# Reshaping a nanobody against UBX domain-containing protein 4

The starting design is a nanobody that rests its three CDR loops and part of its framework against strands and loops of UBX domain-containing protein 4. All structures and binding effects here are computed estimates, untested by experiment.

Target: MGHHHHHHMSTVARIQFRLPDGSSFTNQFPSDAPLEEARQFAAQTVGNTYGNFSLATMFPRREFTKEDYKKKLLDLELAPSASVVLLPAG

Starting nanobody: DVQLQESGGGLVQAGGSLRLSCAASGSLLSFFIVGWWRQAPGKEREFVARISDDGEIKLADSVKGRFTISIDSAENTLALQMNRLKPEDTAVYYCFAVDGRYYWGQGTQVTVSS

Predicted complex (target, then binder):
């Protein structure tokens, strides 16, 4: 079985982005898209409101690093659905 | 329901210092992220500083070298030490915490006179 688990493989990742002002929005991405695609969508949606930001999950608690943005949403366990929080990065 | 309460704001001359505190209804060490934002009149809220639960600290470029953020676990308070204050630091300062979502305090006014 190597490093794989038996999963129901999803072709899409539905991601909710939670914002500092308490609002949120959702979008769907190909599950094999890099996390950077989701970050860019969020950046386009909010504009400069929050400046530079990173994304994080709460369960588990994980702020995504620069290396994570190259990884597929599926490989980051963000498919078939997930919630992330925008965190200011300075 | 999380409650956050800021204190320590006031009027100070440029070049002076202030120390802000934030008390929480639950343990501050239980949050993923705690920190400070500020809002000057007519402007959007601006990130100031944050501490994550692994101890990592991030500061906005505009305050690096002047502001220090810390948690006093014995008092269960989050502090922002603000040194070499400038008139552009004038704002309402808000404590925030993140755990699933953002939680905000009511804010404390900081006014820096020239």
């Amino acid at each position: 079985m190597g490093h794989h688990h038996h999963h129901h493989m999803s072709t899409v990742a539905r991601i909710q982005f939670r914002l500092p002002d308490g609002s949120s929005f959702t979008n769907q991405f190909p599950s094999d898209a890099p996390l950077e695609e989701a970050r860019q969508f969020a950046a386009q949606t909010v504009g400069n409101t929050y400046g530079n930001f990173s994304l994080a999950t709460m369960f588990p608690r994980r702020e995504f690093t620069k290396e994570d943005y190259k990884k597929k949403l599926l490989d980051l366990e963000l498919a078939p659905s997930a919630s992330v929080v925008l965190l200011p990065a300075g | 329901d999380v409650q956050l309460q800021e204190s320590g704001g006031g009027l100070v001359q440029a070049g002076g210092s202030l120390r802000l505190s934030c008390a929480a209804s639950g343990s501050l060490l239980s949050f993923f992220i705690v920190g400070w934002w500020r809002q000057a009149p007519g402007k959007e809220r601006e990130f100031v500083a944050r501490i994550s639960d692994d101890g990592e600290i991030k500061l906005a470029d505009s305050v690096k070298g002047r502001f220090t953020i810390s948690i006093d676990s014995a008092e269960n308070t989050l502090a922002l030490q603000m040194n070499r204050l400038k008139p552009e630091d004038t704002a309402v300062y808000y404590c925030f915490a993140v755990d699933g979502r953002y939680y905000w305090g009511q804010g404390t006014q900081v006014t820096v006179s020239s």

Numbering runs sequentially along each chain, without an antibody scheme. CDR1 lies by target Arg61, CDR2 by target Arg61 and Glu63, and CDR3 across target Arg18 to Pro20 and Val85. Framework residues Trp37, Phe47 and Trp104 cover target Pro20 and Pro88. Each step changes the current lead, initially this nanobody.

## Step 1: p.Ser30Glu, p.Phe32Tyr, p.Gly100Trp, p.Tyr102Met

Binder Ser30 and Gly100 make backbone hydrogen bonds to target Arg61 and Arg18, respectively. Binder Phe32 lies against target Ala56, Met58, Arg61 and Arg62, and binder Tyr102 against target Leu19, Pro20 and Val85. What happens when all four change?

Prediction: Modeled affinity falls sharply, and no reliable pose emerges. No single change can be blamed.

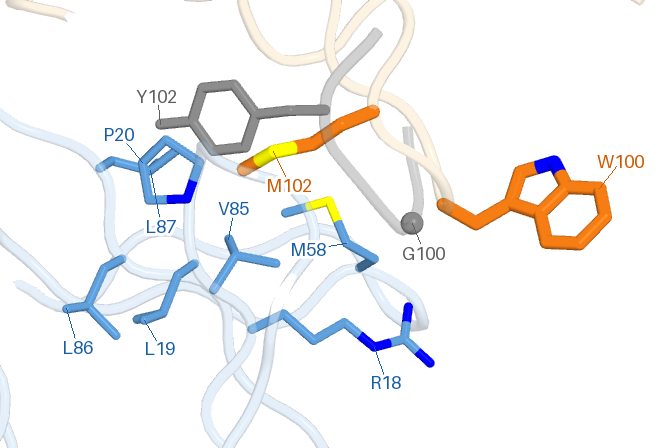
Binder p.Tyr102Met and p.Gly100Trp near target Arg18, Pro20 and Val85, with old side chains gray, new ones orange and target residues blue. These views use one predicted model apiece and draw its polar contacts as dashes; the description keeps to bonds found in a majority of the models.

## Step 2: p.Asp99Phe

Binder Asp99 forms a salt bridge with target Arg61. How does an aromatic ring fare here?

Prediction: This variant is much less likely to bind, by the model. Its placement is uncertain, perhaps because the starting interface depends on that charge pair.

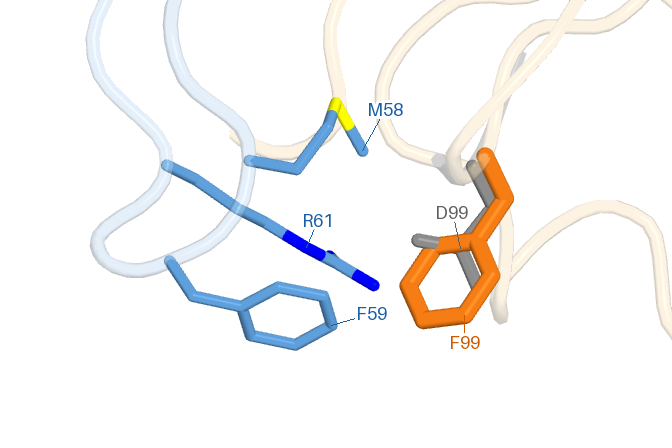
Binder p.Asp99Phe beside target Met58, Phe59 and Arg61.

## Step 3: p.Phe32Ile, p.Tyr102Asp

These two binder rings cover the patches around target Met58 and Pro20. What do a branched chain and an acid do instead?

Prediction: A far weaker binder is expected, with no dependable pose. Placing a charge against nonpolar residues may be costly.

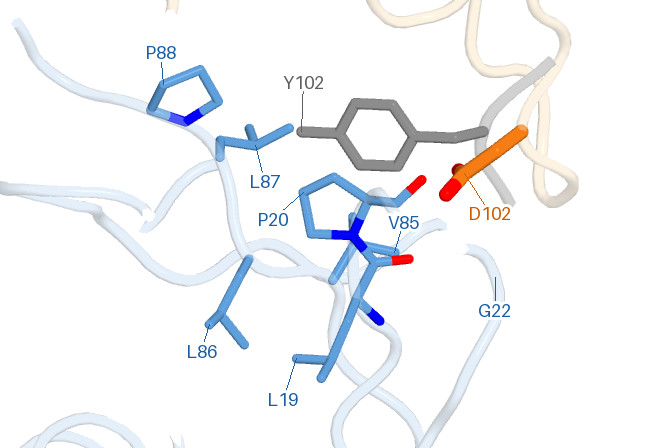
Binder p.Tyr102Asp, overlaid on the earlier pose, near target Leu19, Pro20 and Val85.

## Step 4: p.Phe31Lys, p.Arg50Leu

Binder Phe31 grazes target Arg61. Binder Arg50 pairs with target Glu63, rests on target Leu87 and hydrogen-bonds to the backbone of target Pro88. What follows from relocating a positive charge?

Prediction: The pair is computed to be very unfavorable. The geometry is unresolved, but leucine cannot reproduce arginine's polar bonds, a plausible cost.

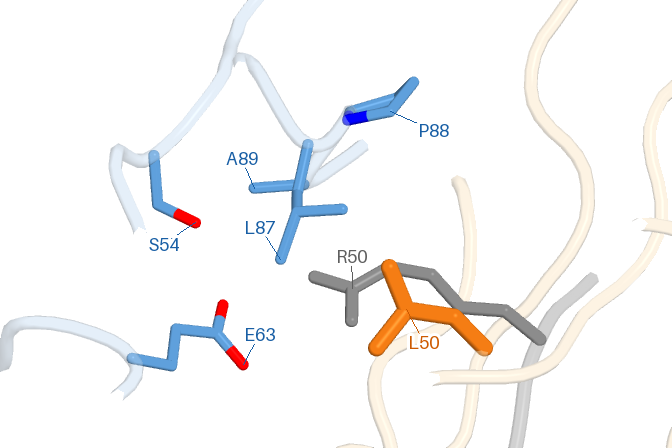
Binder p.Arg50Leu near target Glu63, Leu87 and Pro88.

## Step 5: p.Leu59Asn, p.Asp99Ser, p.Gly100Arg, p.Tyr102Asp

Binder Leu59 has no regular partner, while the three CDR3 residues reach target Arg61, Arg18 and the Pro20 patch. What does redistributing this loop's charges do?

Prediction: Computed affinity drops steeply, leaving no trustworthy arrangement. The new arginine might repel target Arg18, one of several possible causes.

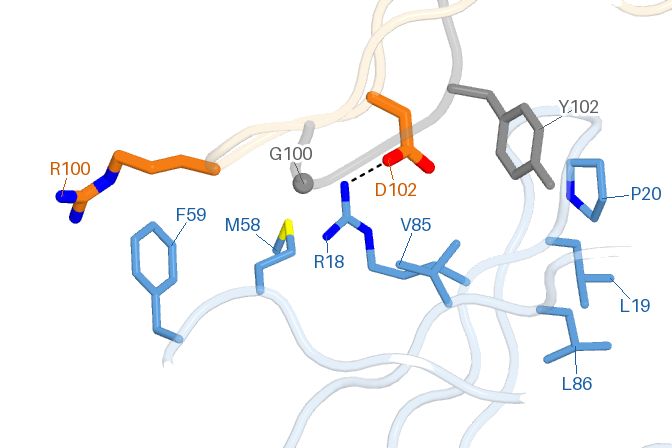
Binder p.Tyr102Asp and p.Gly100Arg near target Arg18, Pro20 and Val85.

## Step 6: p.Tyr102Ala

Besides covering target Leu19, Pro20 and Val85, binder Tyr102 hydrogen-bonds to the backbone of target Leu86. What if it shrinks to alanine?

Prediction: By the model, binding becomes far less likely, and the nanobody finds no clear seat. This lone change suggests that the ring, its hydrogen bond or both anchor the interface.

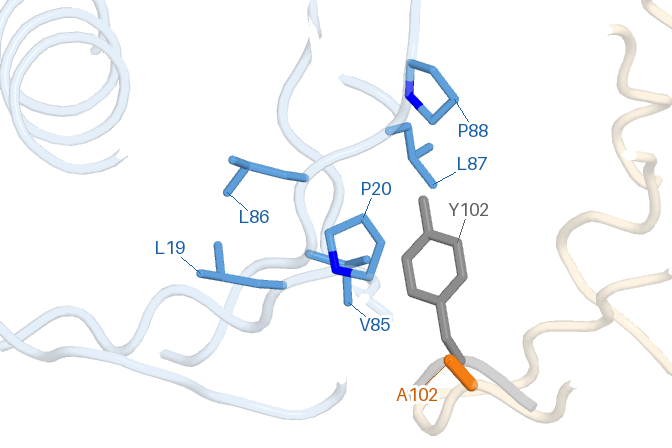
Binder p.Tyr102Ala, overlaid on the earlier pose, near target Pro20, Val85 and Leu86.

## Step 7: p.Leu59Pro, p.Val98Ala

Binder Leu59 makes no lasting contact, and binder Val98 only brushes target Met58, Val85 and Leu87. What comes of changing them?

Prediction: The result is expected to be a much weaker binder, with no settled pose. Direct contacts do not explain this; altered loop shape might.

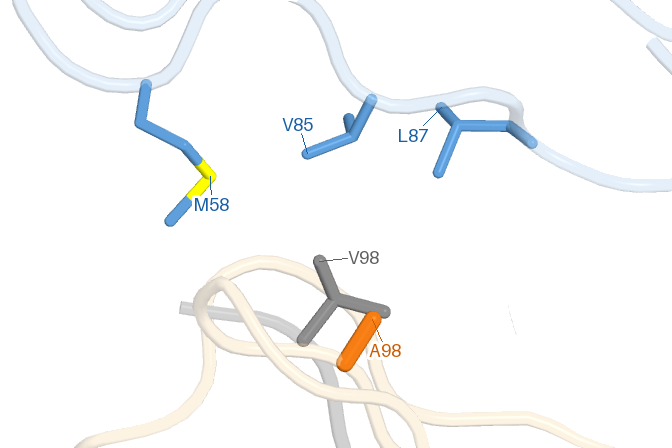
Binder p.Val98Ala beside target Met58, Val85 and Leu87.

## Step 8: p.Arg50Trp, p.Asp99Gly

These binder residues form salt bridges with target Glu63 and Arg61, respectively. How do bulky tryptophan and flexible glycine compare?

Prediction: There is a large fall in predicted affinity. No convincing complex forms, possibly because both charge pairs disappear together.

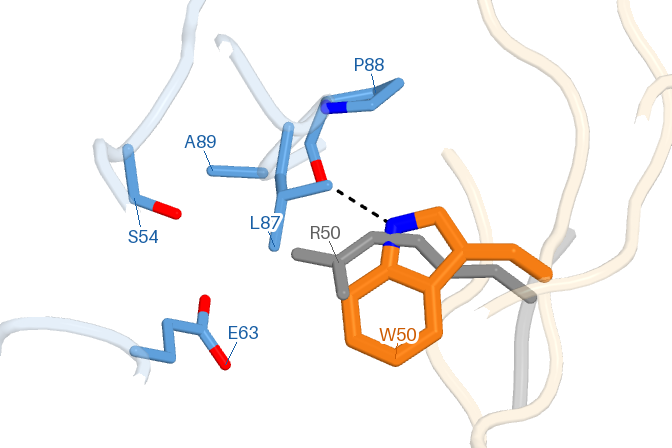
Binder p.Arg50Trp near target Glu63, Leu87 and Pro88.

## Step 9: p.Phe32Trp, p.Asp99Phe, p.Gly100Phe, p.Tyr102Phe

The original residues span the site from target Arg61 to Arg18 and Pro20. What does a more aromatic surface bring?

Prediction: The set is computed to be strongly unfavorable, and its contacts cannot be assigned. Crowding or lost polar bonds could each contribute.

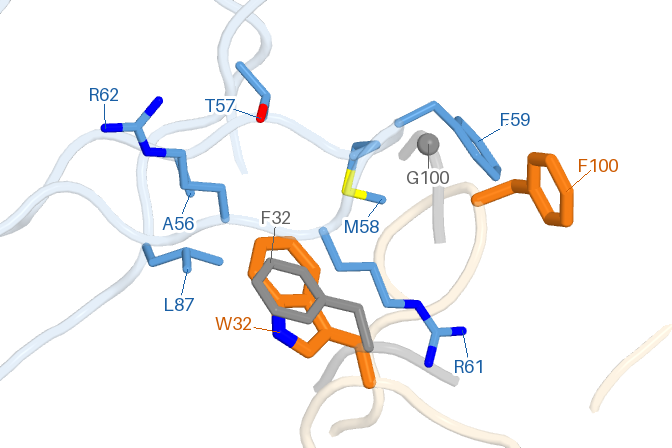
Binder p.Phe32Trp and p.Gly100Phe near target Met58, Phe59 and Arg61.

## Step 10: p.Phe32Asn, p.Tyr102Leu

Binder Phe32 sits by target Met58, and binder Tyr102 by target Val85. What if the first becomes polar and the second aliphatic?

Prediction: Modeled affinity falls a long way, without a credible pose. Leucine lacks tyrosine's ring and hydroxyl, which may be part of the cause. The starting design remains the current lead.

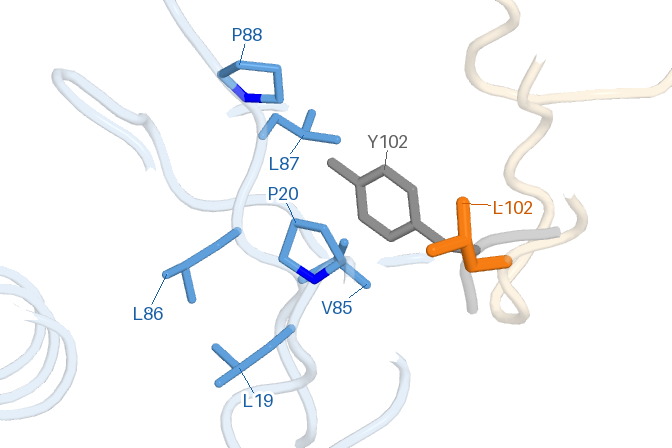
Binder p.Tyr102Leu, overlaid on the earlier pose, near target Leu19, Pro20 and Val85.

## Step 11: p.Ile33Val, p.Arg101Asp

Binder Ile33 rests on target Leu87, while binder Arg101 has no consistent partner. What follows from trimming one and reversing the other's charge?

Prediction: Predicted affinity rises, and both changes enter the current lead. Binder Val33 still meets target Leu87, and binder Asp101 gains a salt bridge with target Arg18. That pairing is the likely benefit, though neither change is tested alone.

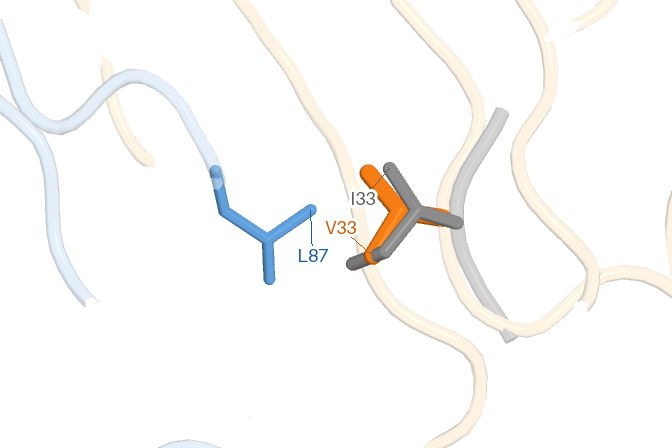
Binder p.Ile33Val beside target Leu87.

## Step 12: p.Ser30Gln, p.Glu56Thr, p.Leu59Arg, p.Asp99Phe

Binder Ser30 and Asp99 hold target Arg61, binder Glu56 sits near the similarly charged target Glu63, and binder Leu59 is unengaged. How does this combination fare?

Prediction: A stronger binder is expected, and all four changes carry forward. Binder Gln30 keeps the backbone bond, binder Arg59 grazes target Gly90, and binder Phe99 lies against target Phe59 and Arg61. Binder Thr56 removes the like-charge encounter, although binder Lys58 loses its bridge to target Glu63.

Relieved repulsion and new packing may outweigh the lost bridges. Compare step 2: the effect of p.Asp99Phe apparently depends on, or is offset by, other changes.

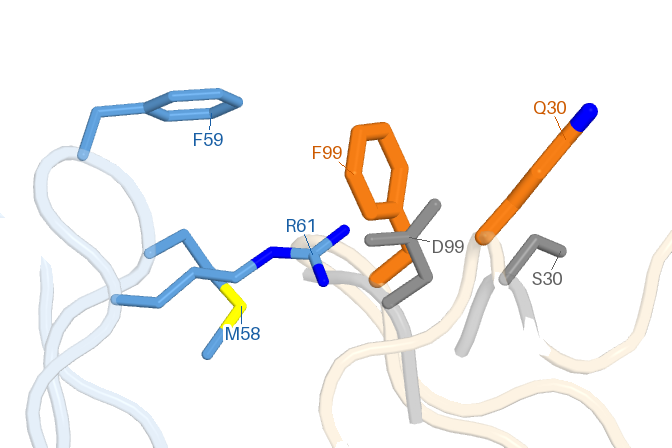
Binder p.Asp99Phe and p.Ser30Gln near target Met58, Phe59 and Arg61.

## Step 13: p.Asp53Asn

Binder Asp53 forms a salt bridge with target Arg61. What does a neutral residue of similar shape do?

Prediction: The change is computed to be unfavorable and is dropped. Asparagine only skims target Arg61, apparently giving up the attraction with nothing in return.

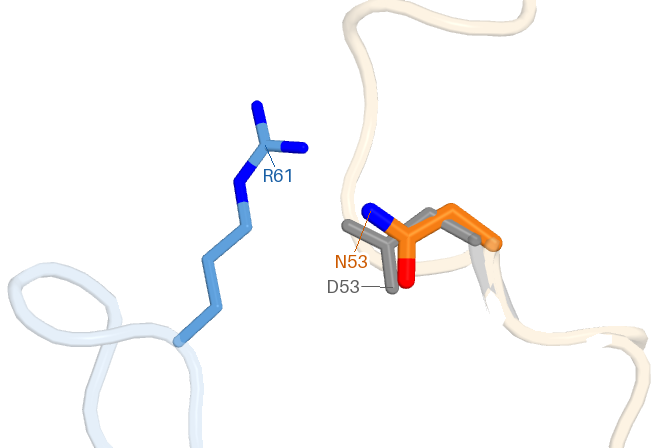
Binder p.Asp53Asn beside target Arg61.

## Step 14: p.Phe32Pro, p.Asp53Gln

Binder Phe32 now touches target Ala56, Met58 and Arg61 through Glu63, and binder Asp53 retains its bridge. What about proline and glutamine?

Prediction: The model makes binding much less likely, so the current lead stands. Proline keeps only target Met58 and Arg61, and glutamine scarcely reaches the latter. Binder Asp54 picks up a bridge to that arginine, but binder Gln30 and Phe99 lose their hold on it. Proline may distort CDR1.

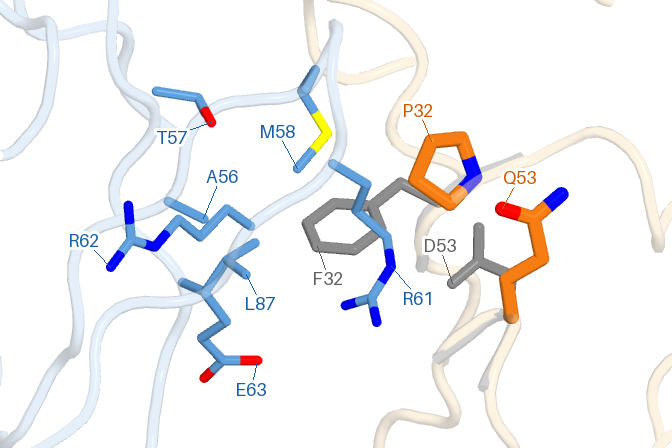
Binder p.Phe32Pro and p.Asp53Gln near target Met58, Arg61 and Glu63.

## Step 15: p.Phe31Tyr, p.Phe32Leu

Binder Phe31 lightly touches target Arg61, while binder Phe32 spreads across the surrounding loop. What if one gains a hydroxyl and the other becomes leucine?

Prediction: Computed affinity rises, making this the current lead. Tyrosine still only grazes target Arg61, leucine packs against that residue alone, and binder Phe99 loses contact with it. These sparser contacts do not explain the gain.

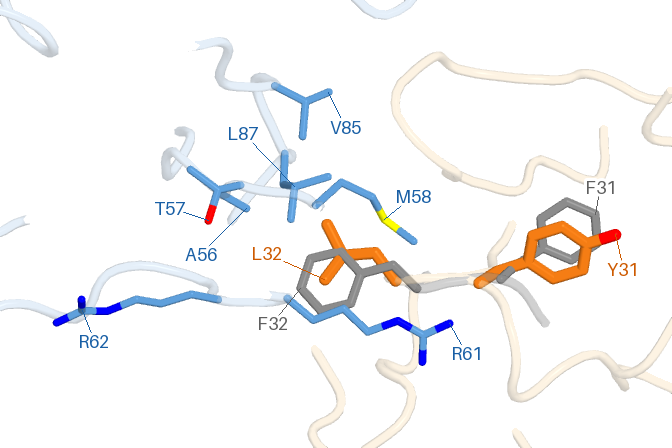
Binder p.Phe32Leu and p.Phe31Tyr near target Ala56, Met58 and Arg61.

## Step 16: p.Asp53Tyr

Binder Asp53 still pairs with target Arg61. How does tyrosine fare in its place?

Prediction: This variant is expected to be a stronger binder and becomes the current lead. Tyrosine packs against target Arg61 and Arg62 and hydrogen-bonds to the target backbone at Arg61 and Glu63. Binder Tyr31 adds a backbone bond to target Arg61, and binder Leu32 reaches target Ala56. Unlike asparagine, tyrosine seems to more than repay the lost charge.

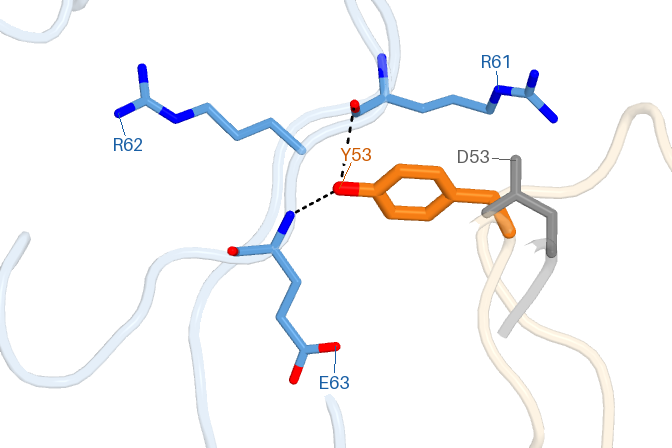
Binder p.Asp53Tyr beside target Arg61, Arg62 and Glu63.

## Step 17: p.Leu32Thr, p.Tyr53Leu

Binder Leu32 contacts target Ala56 and Arg61, and binder Tyr53 lies along target Arg61 to Glu63. What do smaller side chains do?

Prediction: Predicted affinity falls heavily, and neither change is kept. Threonine makes only glancing contacts, while leucine meets target Arg61 without tyrosine's hydrogen bonds. Binder Leu29 and Tyr31 lose backbone bonds to that arginine, suggesting a wider loosening.

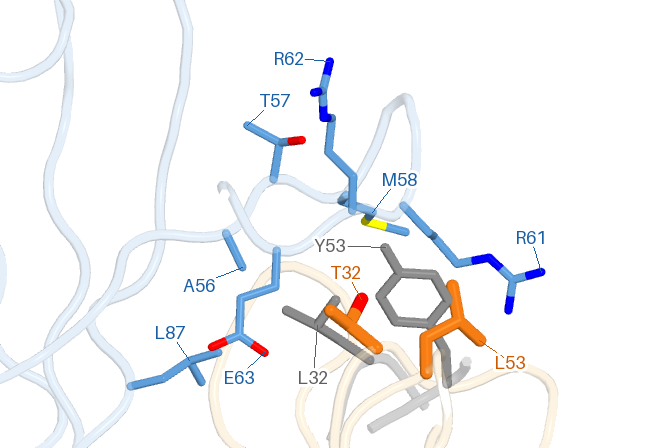
Binder p.Leu32Thr and p.Tyr53Leu near target Ala56, Arg61 and Arg62.

## Step 18: p.Tyr53Ser, p.Asp101Gly

Binder Tyr53 bonds to the target's Arg61 loop, and binder Asp101 pairs with target Arg18. How do serine and glycine compare?

Prediction: Binding is less likely, by the model, and the current lead stays. Both replacements hardly reach their partners, and binder Ser52 loses a hydrogen bond to target Glu63. Serine's short reach and the missing salt bridge may both matter.

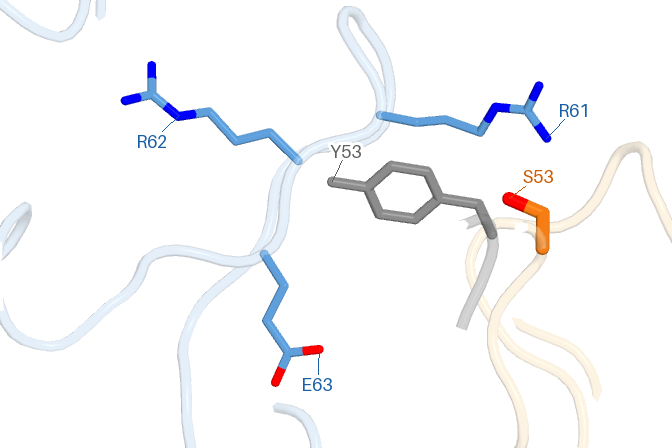
Binder p.Tyr53Ser beside target Arg61, Arg62 and Glu63.

## The resulting nanobody

The best design comes from step 16, including the changes from steps 11, 12 and 15. Its interface is confidently modeled, and it is expected to be a far stronger binder than the start.

Final sequence: DVQLQESGGGLVQAGGSLRLSCAASGSLLQYLVVGWWRQAPGKEREFVARISYDGTIKRADSVKGRFTISIDSAENTLALQMNRLKPEDTAVYYCFAVFGDYYWGQGTQVTVSS

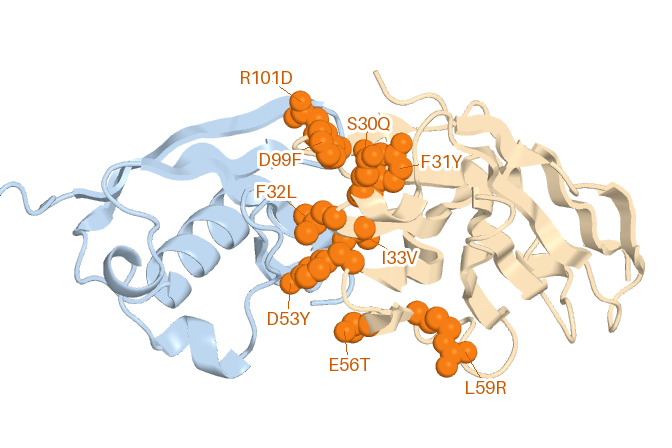
The whole final complex, with the target pale blue, the binder pale orange and side chains that differ from the start as orange spheres.

## What this target wants

On the nonpolar surface around target Pro20 and Val85 to Pro88, the predictions favor keeping tyrosine at binder position 102. Binder Val33, Val98 and the framework aromatics complete that cover. Complementary charges flank it: binder Asp101 faces target Arg18, and binder Arg50 faces target Glu63, with a neutral residue at binder position 56.

Around target Arg61, the predictions favor CDR1 backbone hydrogen bonds and a tyrosine at binder position 53 that both packs and bonds. Binder Leu32 and Phe99 supply nonpolar contact, though each is favored only alongside other changes.

The modeled results argue against replacing binder Tyr102, shrinking binder Tyr53 or removing a salt bridge without compensation. From combined changes only, they also caution against proline or small polar residues at binder position 32.